Fitting a minibinder to EIIA-man from Latilactobacillus

The chemical problem at this site on EIIA-man was its mixed character: greasy helical side chains lay beside acidic ones, so a binder had to cover the former without stranding the latter away from water. All structures and binding effects here were model predictions, and experiments might show otherwise.

Target sequence: MSKIIISGHGQYSIGLLNAFHMIFGENNGYCAVPFLKGEGIPQLQAKIATAVDDFKTEEPILIMVDIFGGTPYNAATQWIYDKPEMDVISGTNLPLLLEAATDLNENDIQQLVSDLLTAVPETVVDFSEKIQAIKTQNDEEEDDLL

Starting binder, 70 residues: GMNFKDLVKMAKELIKKAKDPRDKRKIRGLLGIAEYFKRDPGASESADGRKYIFNLLKKKLDEFDKKINQ

Here is the predicted structure of the unmutated complex.
């Protein structure tokens, strides 16, 4: 099964993994690699390398990070550059981690990423937009009664 | 409505019908998750989290149902 590394600033990855476990339960396929104060790319890459080695797997590994172009993103992309069974995505949130958990049987890293990217628009919901859509539907139903 | 037992039944029926080996593998993954939540009500420590997983699995199985039965 594919493996997931979560990385991000401070306690970001640790907090997300804790929330993921609260909802999904324990999953041996997920690991948190925090980017802490005083660290740079070499220190974070060493932690990524340890996490990859600890999985003891030839299965695909996806690194899911906080912000595009931040140190977790740059460390991860530079580390995986020559590893075609690995990829990096940014903008990670809890719904996206839950989405990934349903598709870990996918053996093709590019297909796993494609499936996740398809889900992204559904992972963030604006209340005002949702209420406006309901209001528009109700107005159309009332007009039909005329 | 539907519960995790119903999702297990749906996934098993879809596996029998699926012709694409990749689809079968994905549905087997969904089946394993549905069986896990069916057998262990405490797998999620959160009632709203459990409902979220149910809806996520149902959405994915419905998508396979449309693909396979069209």
């Amino acid at each position: 099964m594919s493996k997931i590394i979560i990385s991000g600033h401070g306690q970001y990855s640790i907090g997300l993994l804790n929330a993921f476990h609260m909802i999904f339960g324990e999953n041996n396929g997920y690991c948190a690699v925090p980017f802490l104060k005083g660290e740079g790319i070499p220190q974070l890459q060493a932690k990524i390398a340890t996490a990859v080695d600890d999985f003891k797997t030839e299965e695909p590994i996806l690194i899911m990070v906080d912000i595009f172009g931040g140190t977790p993103y740059n460390a991860a992309t530079q580390w995986i550059y020559d590893k075609p069974e690995m990829d990096v995505i940014s903008g990670t949130n809890l719904p996206l981690l839950l989405e990934a958990a349903t598709d870990l049987n996918e053996n093709d890293i590019q297909q796993l990423v494609s499936d996740l990217l398809t889900a992204v628009p559904e992972t963030v919901v604006d209340f005002s937009e949702k209420i406006q859509a309901i209001k528009t539907q109700n107005d159309e139903e009332e007009d039909d009664l005329l | 409505g539907m519960n995790f037992k119903d999702l297990v039944k749906m996934a098993k029926e879809l596996i029998k019908k699926a012709k694409d080996p990749r689809d079968k593998r994905k549905i087997r993954g969904l089946l394993g998750i549905a069986e896990y939540f069916k057998r262990d009500p405490g797998a999620s420590e959160s009632a709203d989290g459990r409902k979220y997983i149910f809806n996520l699995l149902k959405k994915k199985l419905d998508e396979f149902d449309k693909k396979i039965n069209q």

Initially, binder Ile33 and Phe37 (helix 2) and Tyr52, Ile53 and Leu56 (helix 3) covered target Ile23, Phe24, Leu98 and Thr102. The intervening loop ran past target Met22, while binder lysines met the acids. Each variant was built on the best design so far, the baseline. All replacements were in the binder.

The status of p.Lys26Arg, p.Arg28Glu and p.Lys60His together was a predicted gain in affinity over the start. In helix 2, Lys26 had paired with target Asp103, Glu106 and Asp115. Arg26 exchanged Glu106 for Glu99, rested against Asp103 and hydrogen bonded to the side chain and backbone of Thr102, as its broad guanidinium group allowed. Position 28 only grazed target Asn105 either way, and His60 in helix 3 replaced a salt bridge to target Glu99 with a hydrogen bond. Arg26 seemed the likeliest contributor, though it was not isolated. All three were carried forward.

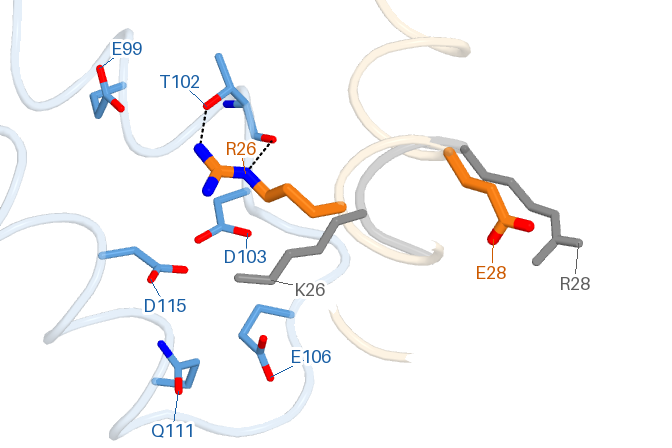
Close-up of p.Lys26Arg and p.Arg28Glu near target Glu99, Asp103 and Asp115, with old side chains gray, new ones orange and target residues blue. Here and below, any dashes link polar atoms that lie close in one sampled model; a bond that most other predictions lack is treated as absent in the text.

With p.Ser44Phe, p.Gly49Leu and p.Ile53Met, the binder appeared in the model to bind less tightly. Loop residue Ser44 had hydrogen bonded to the backbone of target Met22 and Ile23, whereas Phe44 merely leaned on Ile23. In helix 3, Leu49 also pressed against Ile23, and Met53 added target Leu98 to its existing partners. The extra nonpolar contact perhaps failed to repay lost hydrogen bonds or crowding. The baseline stood.

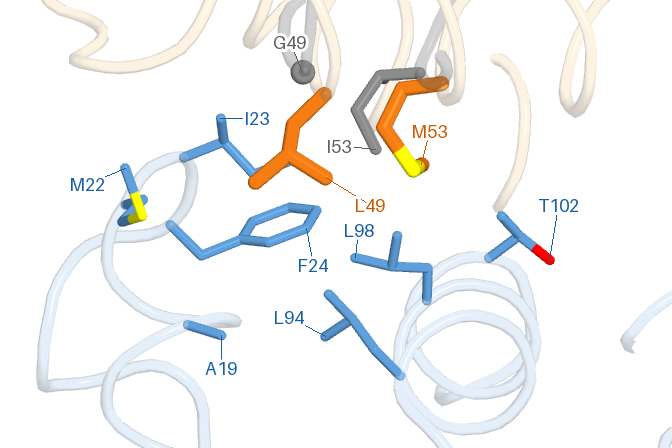
The p.Ile53Met and p.Gly49Leu replacements near target Ile23, Phe24 and Leu98.

The pair p.Phe37Gln and p.His60Arg was likely a setback for predicted binding. Gln37 traded ring packing on target Phe24 for a hydrogen bond to its backbone. Arg60 formed a salt bridge with target Glu99 and reached Thr102 and Asp103, but binder Arg26 lost its hydrogen bonds to Thr102 and its packing on Asp103. The arginines may have competed for one patch. Neither replacement was kept.

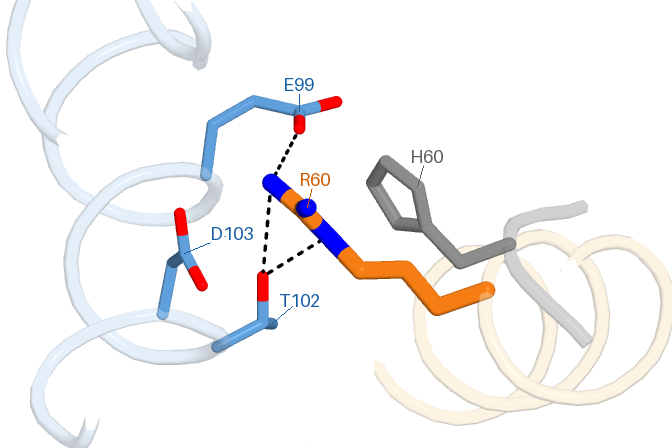
The p.His60Arg replacement beside target Glu99, Thr102 and Asp103.

Compared with the baseline, p.Arg25Leu, p.Ala43Asp and p.Leu56Phe were predicted to reduce affinity sharply. Arg25 in helix 2 and Ala43 in the loop had only brushed the target, while Leu56 had nestled against target Leu98, Glu99 and Thr102. A rigid ring might not have fitted there, but the variant could not be placed reliably, leaving the cause open. It was dropped.

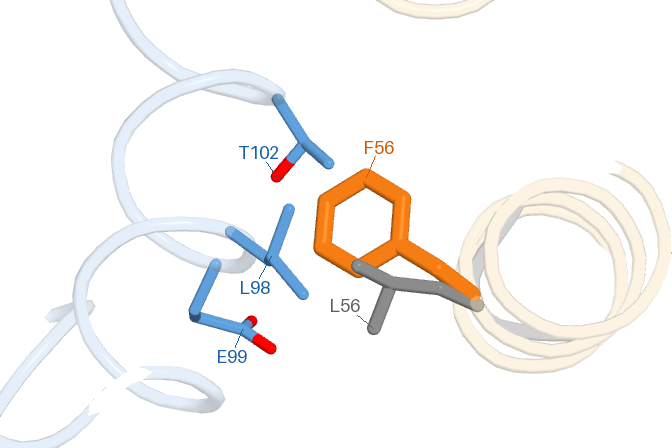
The p.Leu56Phe replacement, laid onto the earlier design's pose, with target Leu98, Glu99 and Thr102.

For p.Lys59Glu, the verdict was diminished computed affinity. Lys59 in helix 3 had bridged target Glu99 and Glu122. Glu59 lost those pairings and put a negative charge near Glu122. As a lone replacement, it gave good evidence that positive charge suited this position, and lysine stayed.

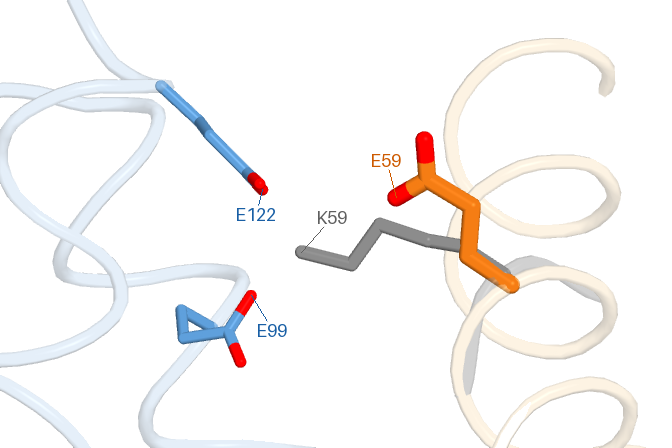
The p.Lys59Glu replacement with target Glu99 and Glu122.

With p.Glu28Asn, p.Phe37Trp and p.Gly49Met, the modelled binder appeared to hold on far less tightly. Glu28 had been peripheral, Phe37 had lain against target Phe24, and Gly49 had just skimmed target Ile23. Added bulk at 37 or 49 could have obstructed that surface, though no trustworthy pose emerged to confirm it. The baseline was unchanged.

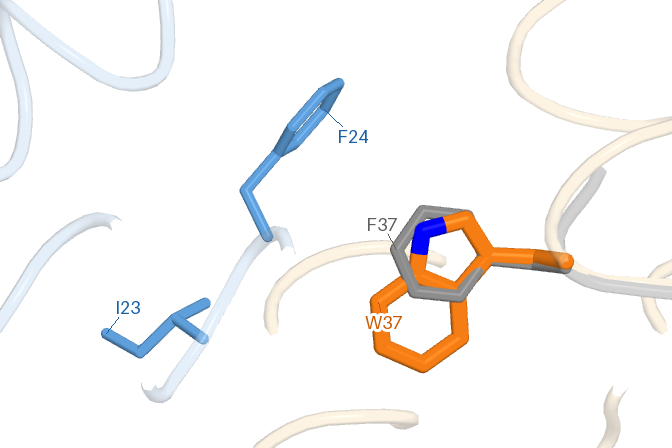
The p.Phe37Trp replacement, overlaid on the earlier design's pose, near target Ile23 and Phe24.

Combining p.Phe37His and p.Ser46Thr was likely an improvement in predicted affinity. His37 exchanged packing on target Phe24 for a hydrogen bond to its backbone, while loop residue Thr46 touched target Met22 more lightly than serine had. Binder Tyr36 gained a hydrogen bond to the backbone of target Glu26, and Leu30 and His60 settled against target Thr102, although Arg26 and Ser44 each lost a backbone bond. Gln37 had bonded like His37 in a losing variant, so that bond alone did not guarantee a gain. Both replacements entered the baseline.

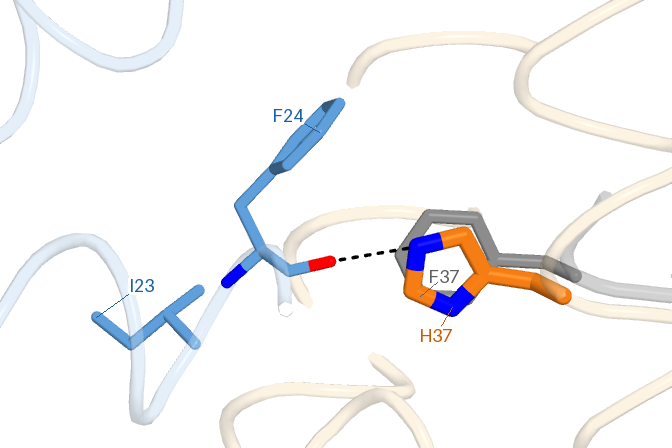
The p.Phe37His replacement next to target Ile23 and Phe24.

Relative to that baseline, p.Glu45Lys was predicted to enhance affinity. Both residues at this loop position packed against target Met22 and hydrogen bonded to it backbone to backbone. Arg26 also recovered its bond to the backbone of target Thr102. With no new salt bridge, a plausible explanation was better overall charge complementarity with an acidic target. Lys45 was retained.

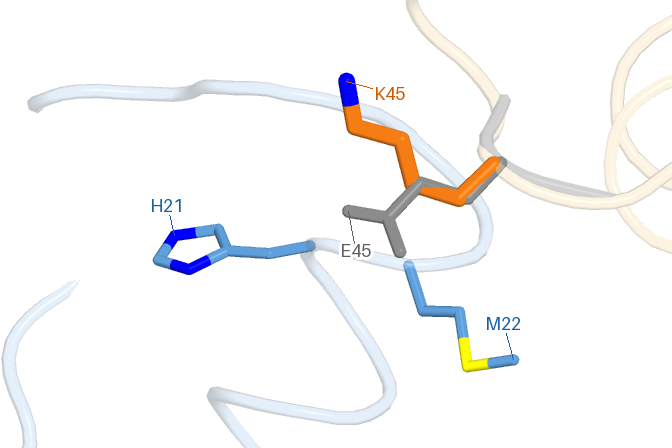
The p.Glu45Lys replacement alongside target His21 and Met22.

The result for p.Ala43Arg with p.Glu63Arg was lower predicted affinity. Arg43 reached the backbone of target Glu26, where alanine had only skirted the surface. Arg63 in helix 3, a position previously without steady contact, paired with target Glu122. However, Arg26 lost its links to target Glu99 and the Thr102 backbone, which may have outweighed those additions. Both were discarded.

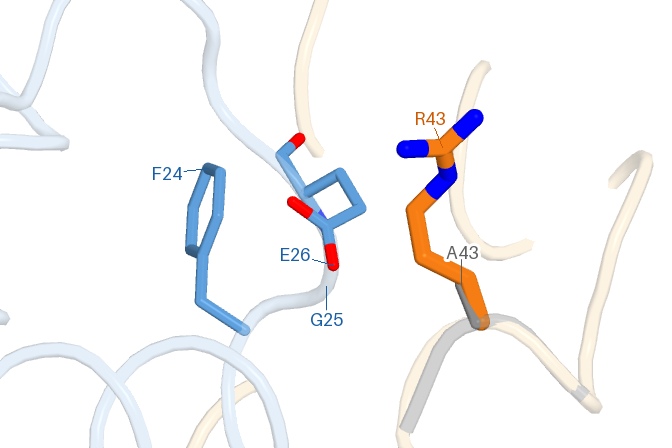
The p.Ala43Arg replacement near target Phe24, Gly25 and Glu26.

With p.Gly1Ser and p.Glu63Arg, the binder was expected to bind about as tightly as the baseline. The N-terminal residue made no lasting contact in either form. Arg63 again paired with target Glu122, while Leu56 lost its packing on target Glu99. This suggested that the peripheral salt bridge bought little, and that Arg43 had been the greater liability in the preceding variant. Neither replacement was adopted.

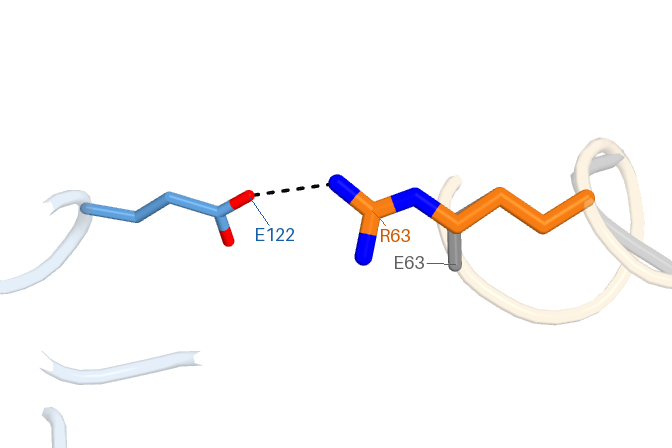
The p.Glu63Arg replacement and target Glu122.

On its own, p.Ile53Val was likely a wash for computed binding. Valine, shorter by a carbon but likewise branched and nonpolar, still met target Ile23 and Phe24, which probably explained the tolerance. Ile53 remained.

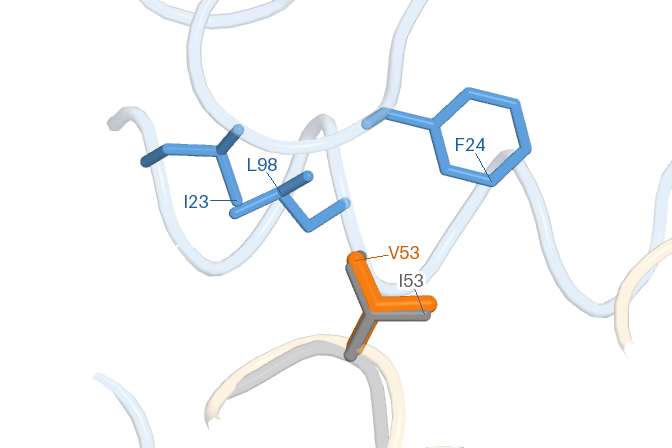
The p.Ile53Val replacement among target Ile23, Phe24 and Leu98.

Against the baseline, p.Arg26His, p.Ile33Thr and p.Gly49Val were predicted to cut affinity severely, and no dependable pose was found. Histidine lacked the reach and steady charge that Arg26 had offered the target's acids. Threonine put a hydroxyl where Ile33 had covered target Phe24 and Thr102, and valine added bulk near target Ile23. Any of these could have hurt, and none was kept.

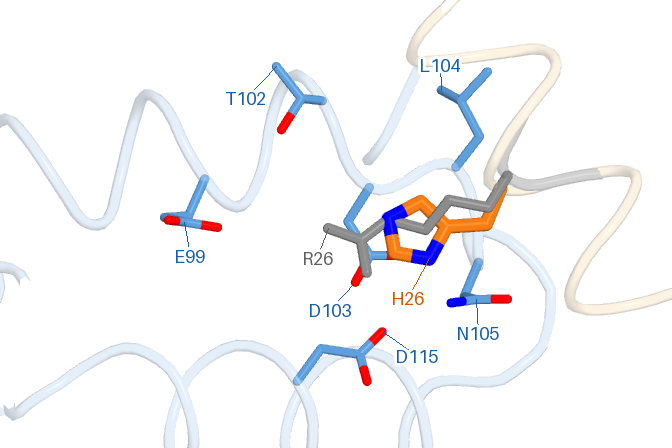
The p.Arg26His replacement with target Glu99, Thr102, Asp103 and Asp115.

The standing of p.Glu28Lys plus p.Ile33Leu was weaker modelled affinity. Position 28 still only grazed target Asn105, and Leu33 retained target Phe24 and Thr102. Yet Arg26 and Tyr36 lost their bonds to the target backbone. Leucine's different branching may have shifted helix 2, though the contacts did not establish which replacement mattered. The baseline held.

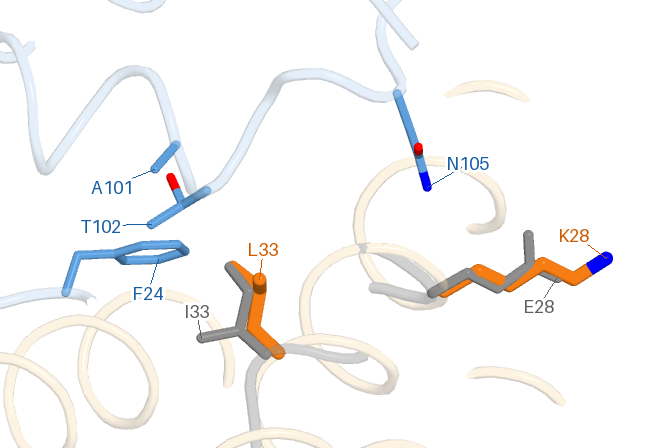
The p.Ile33Leu and p.Glu28Lys replacements near target Phe24, Thr102 and Asn105.

With p.Arg26Tyr, the binder appeared to bind less tightly in the prediction. Tyrosine still hydrogen bonded to target Thr102 and lay against Asp103, but the salt bridges to Glu99, Asp103 and Asp115 vanished, as did the bond to the Thr102 backbone. Packing apparently could not substitute for charge here, so arginine stayed.

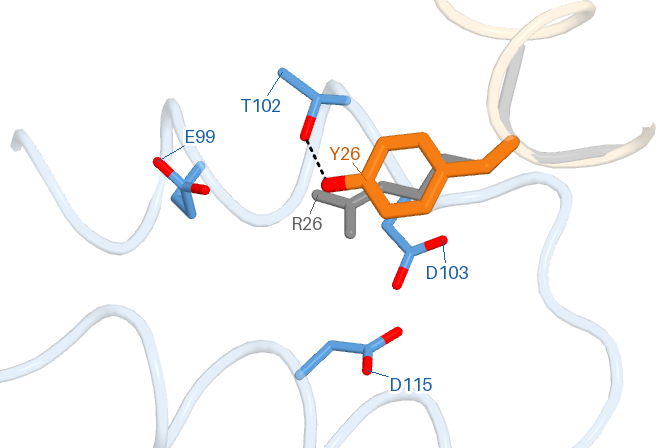
The p.Arg26Tyr replacement amid target Glu99, Thr102, Asp103 and Asp115.

Together, p.Glu28Asp, p.Lys45Arg and p.Gly49Glu were likely a major setback for predicted affinity. Asp28 remained marginal, and Arg45 preserved the contacts with target Met22. Glu49, however, pushed a carboxylate against nonpolar target Ile23, while Thr46 lost packing on Met22 and Arg26 its bond to the Thr102 backbone. Glu49 was the natural suspect, since the other replacements conserved charge. The variant was set aside.

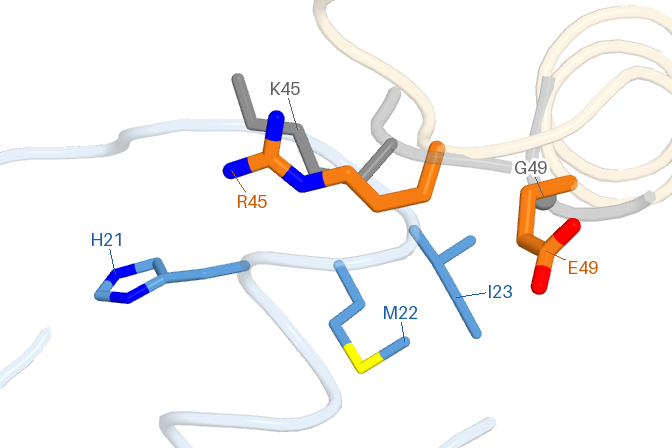
The p.Lys45Arg and p.Gly49Glu replacements by target His21, Met22 and Ile23.

Compared with the baseline, p.Leu30Ala and p.Tyr36Arg, both in helix 2, were predicted to reduce affinity. Arg36 kept tyrosine's hydrogen bond to the backbone of target Glu26, but Ala30 no longer reached target Thr102. Arg26 also lost its bonds to Thr102 and Glu99, hinting that Leu30 had helped support it. Neither was carried forward.

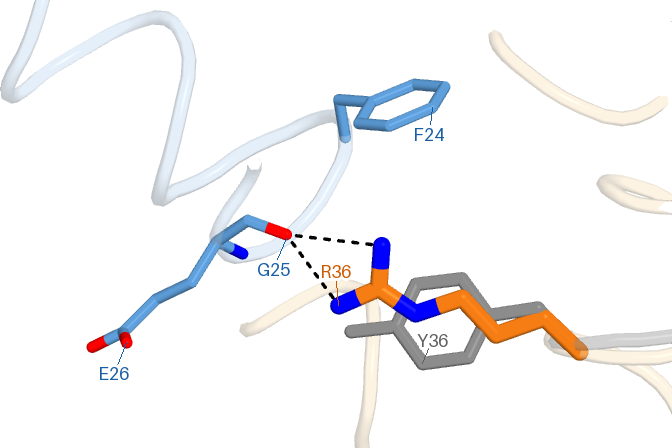
The p.Tyr36Arg replacement beside target Phe24, Gly25 and Glu26.

The best design overall carried p.Lys26Arg, p.Arg28Glu, p.Phe37His, p.Glu45Lys, p.Ser46Thr and p.Lys60His. It was predicted to bind far better than the start, with a confidently modelled interface.

Final binder: GMNFKDLVKMAKELIKKAKDPRDKRRIEGLLGIAEYHKRDPGASKTADGRKYIFNLLKKHLDEFDKKINQ

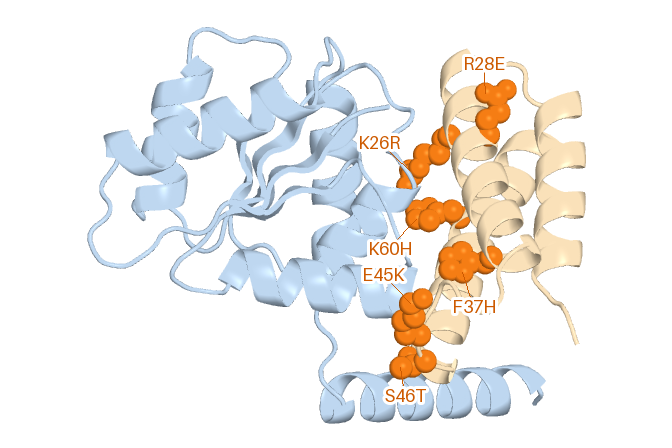
The whole final complex, with the target pale blue, the binder pale orange and side chains differing from the start as orange spheres.

The predictions favored positive charge on the binder, placed with care: arginine at 26 for target Glu99, Asp103 and Asp115, lysine at 59 for Glu99 and Glu122, and lysine over glutamate at 45. The favored nonpolar cover came from binder Leu30, Ile33, Tyr52, Leu56 and isoleucine or valine at 53, across target Ile23, Phe24, Leu98 and Thr102. Around it, binder Tyr36, His37 and Ser44 supplied hydrogen bonds to the target backbone, and His60 to Glu99.

The clearest things to avoid were an acid at 59 and loss of charge at 26. Extra arginines at 43 or 60 accompanied disruption of Arg26's contacts. Every variant that replaced Gly49 also fared worse, always alongside other replacements, so the predictions tentatively favored leaving that space beside target Ile23 open.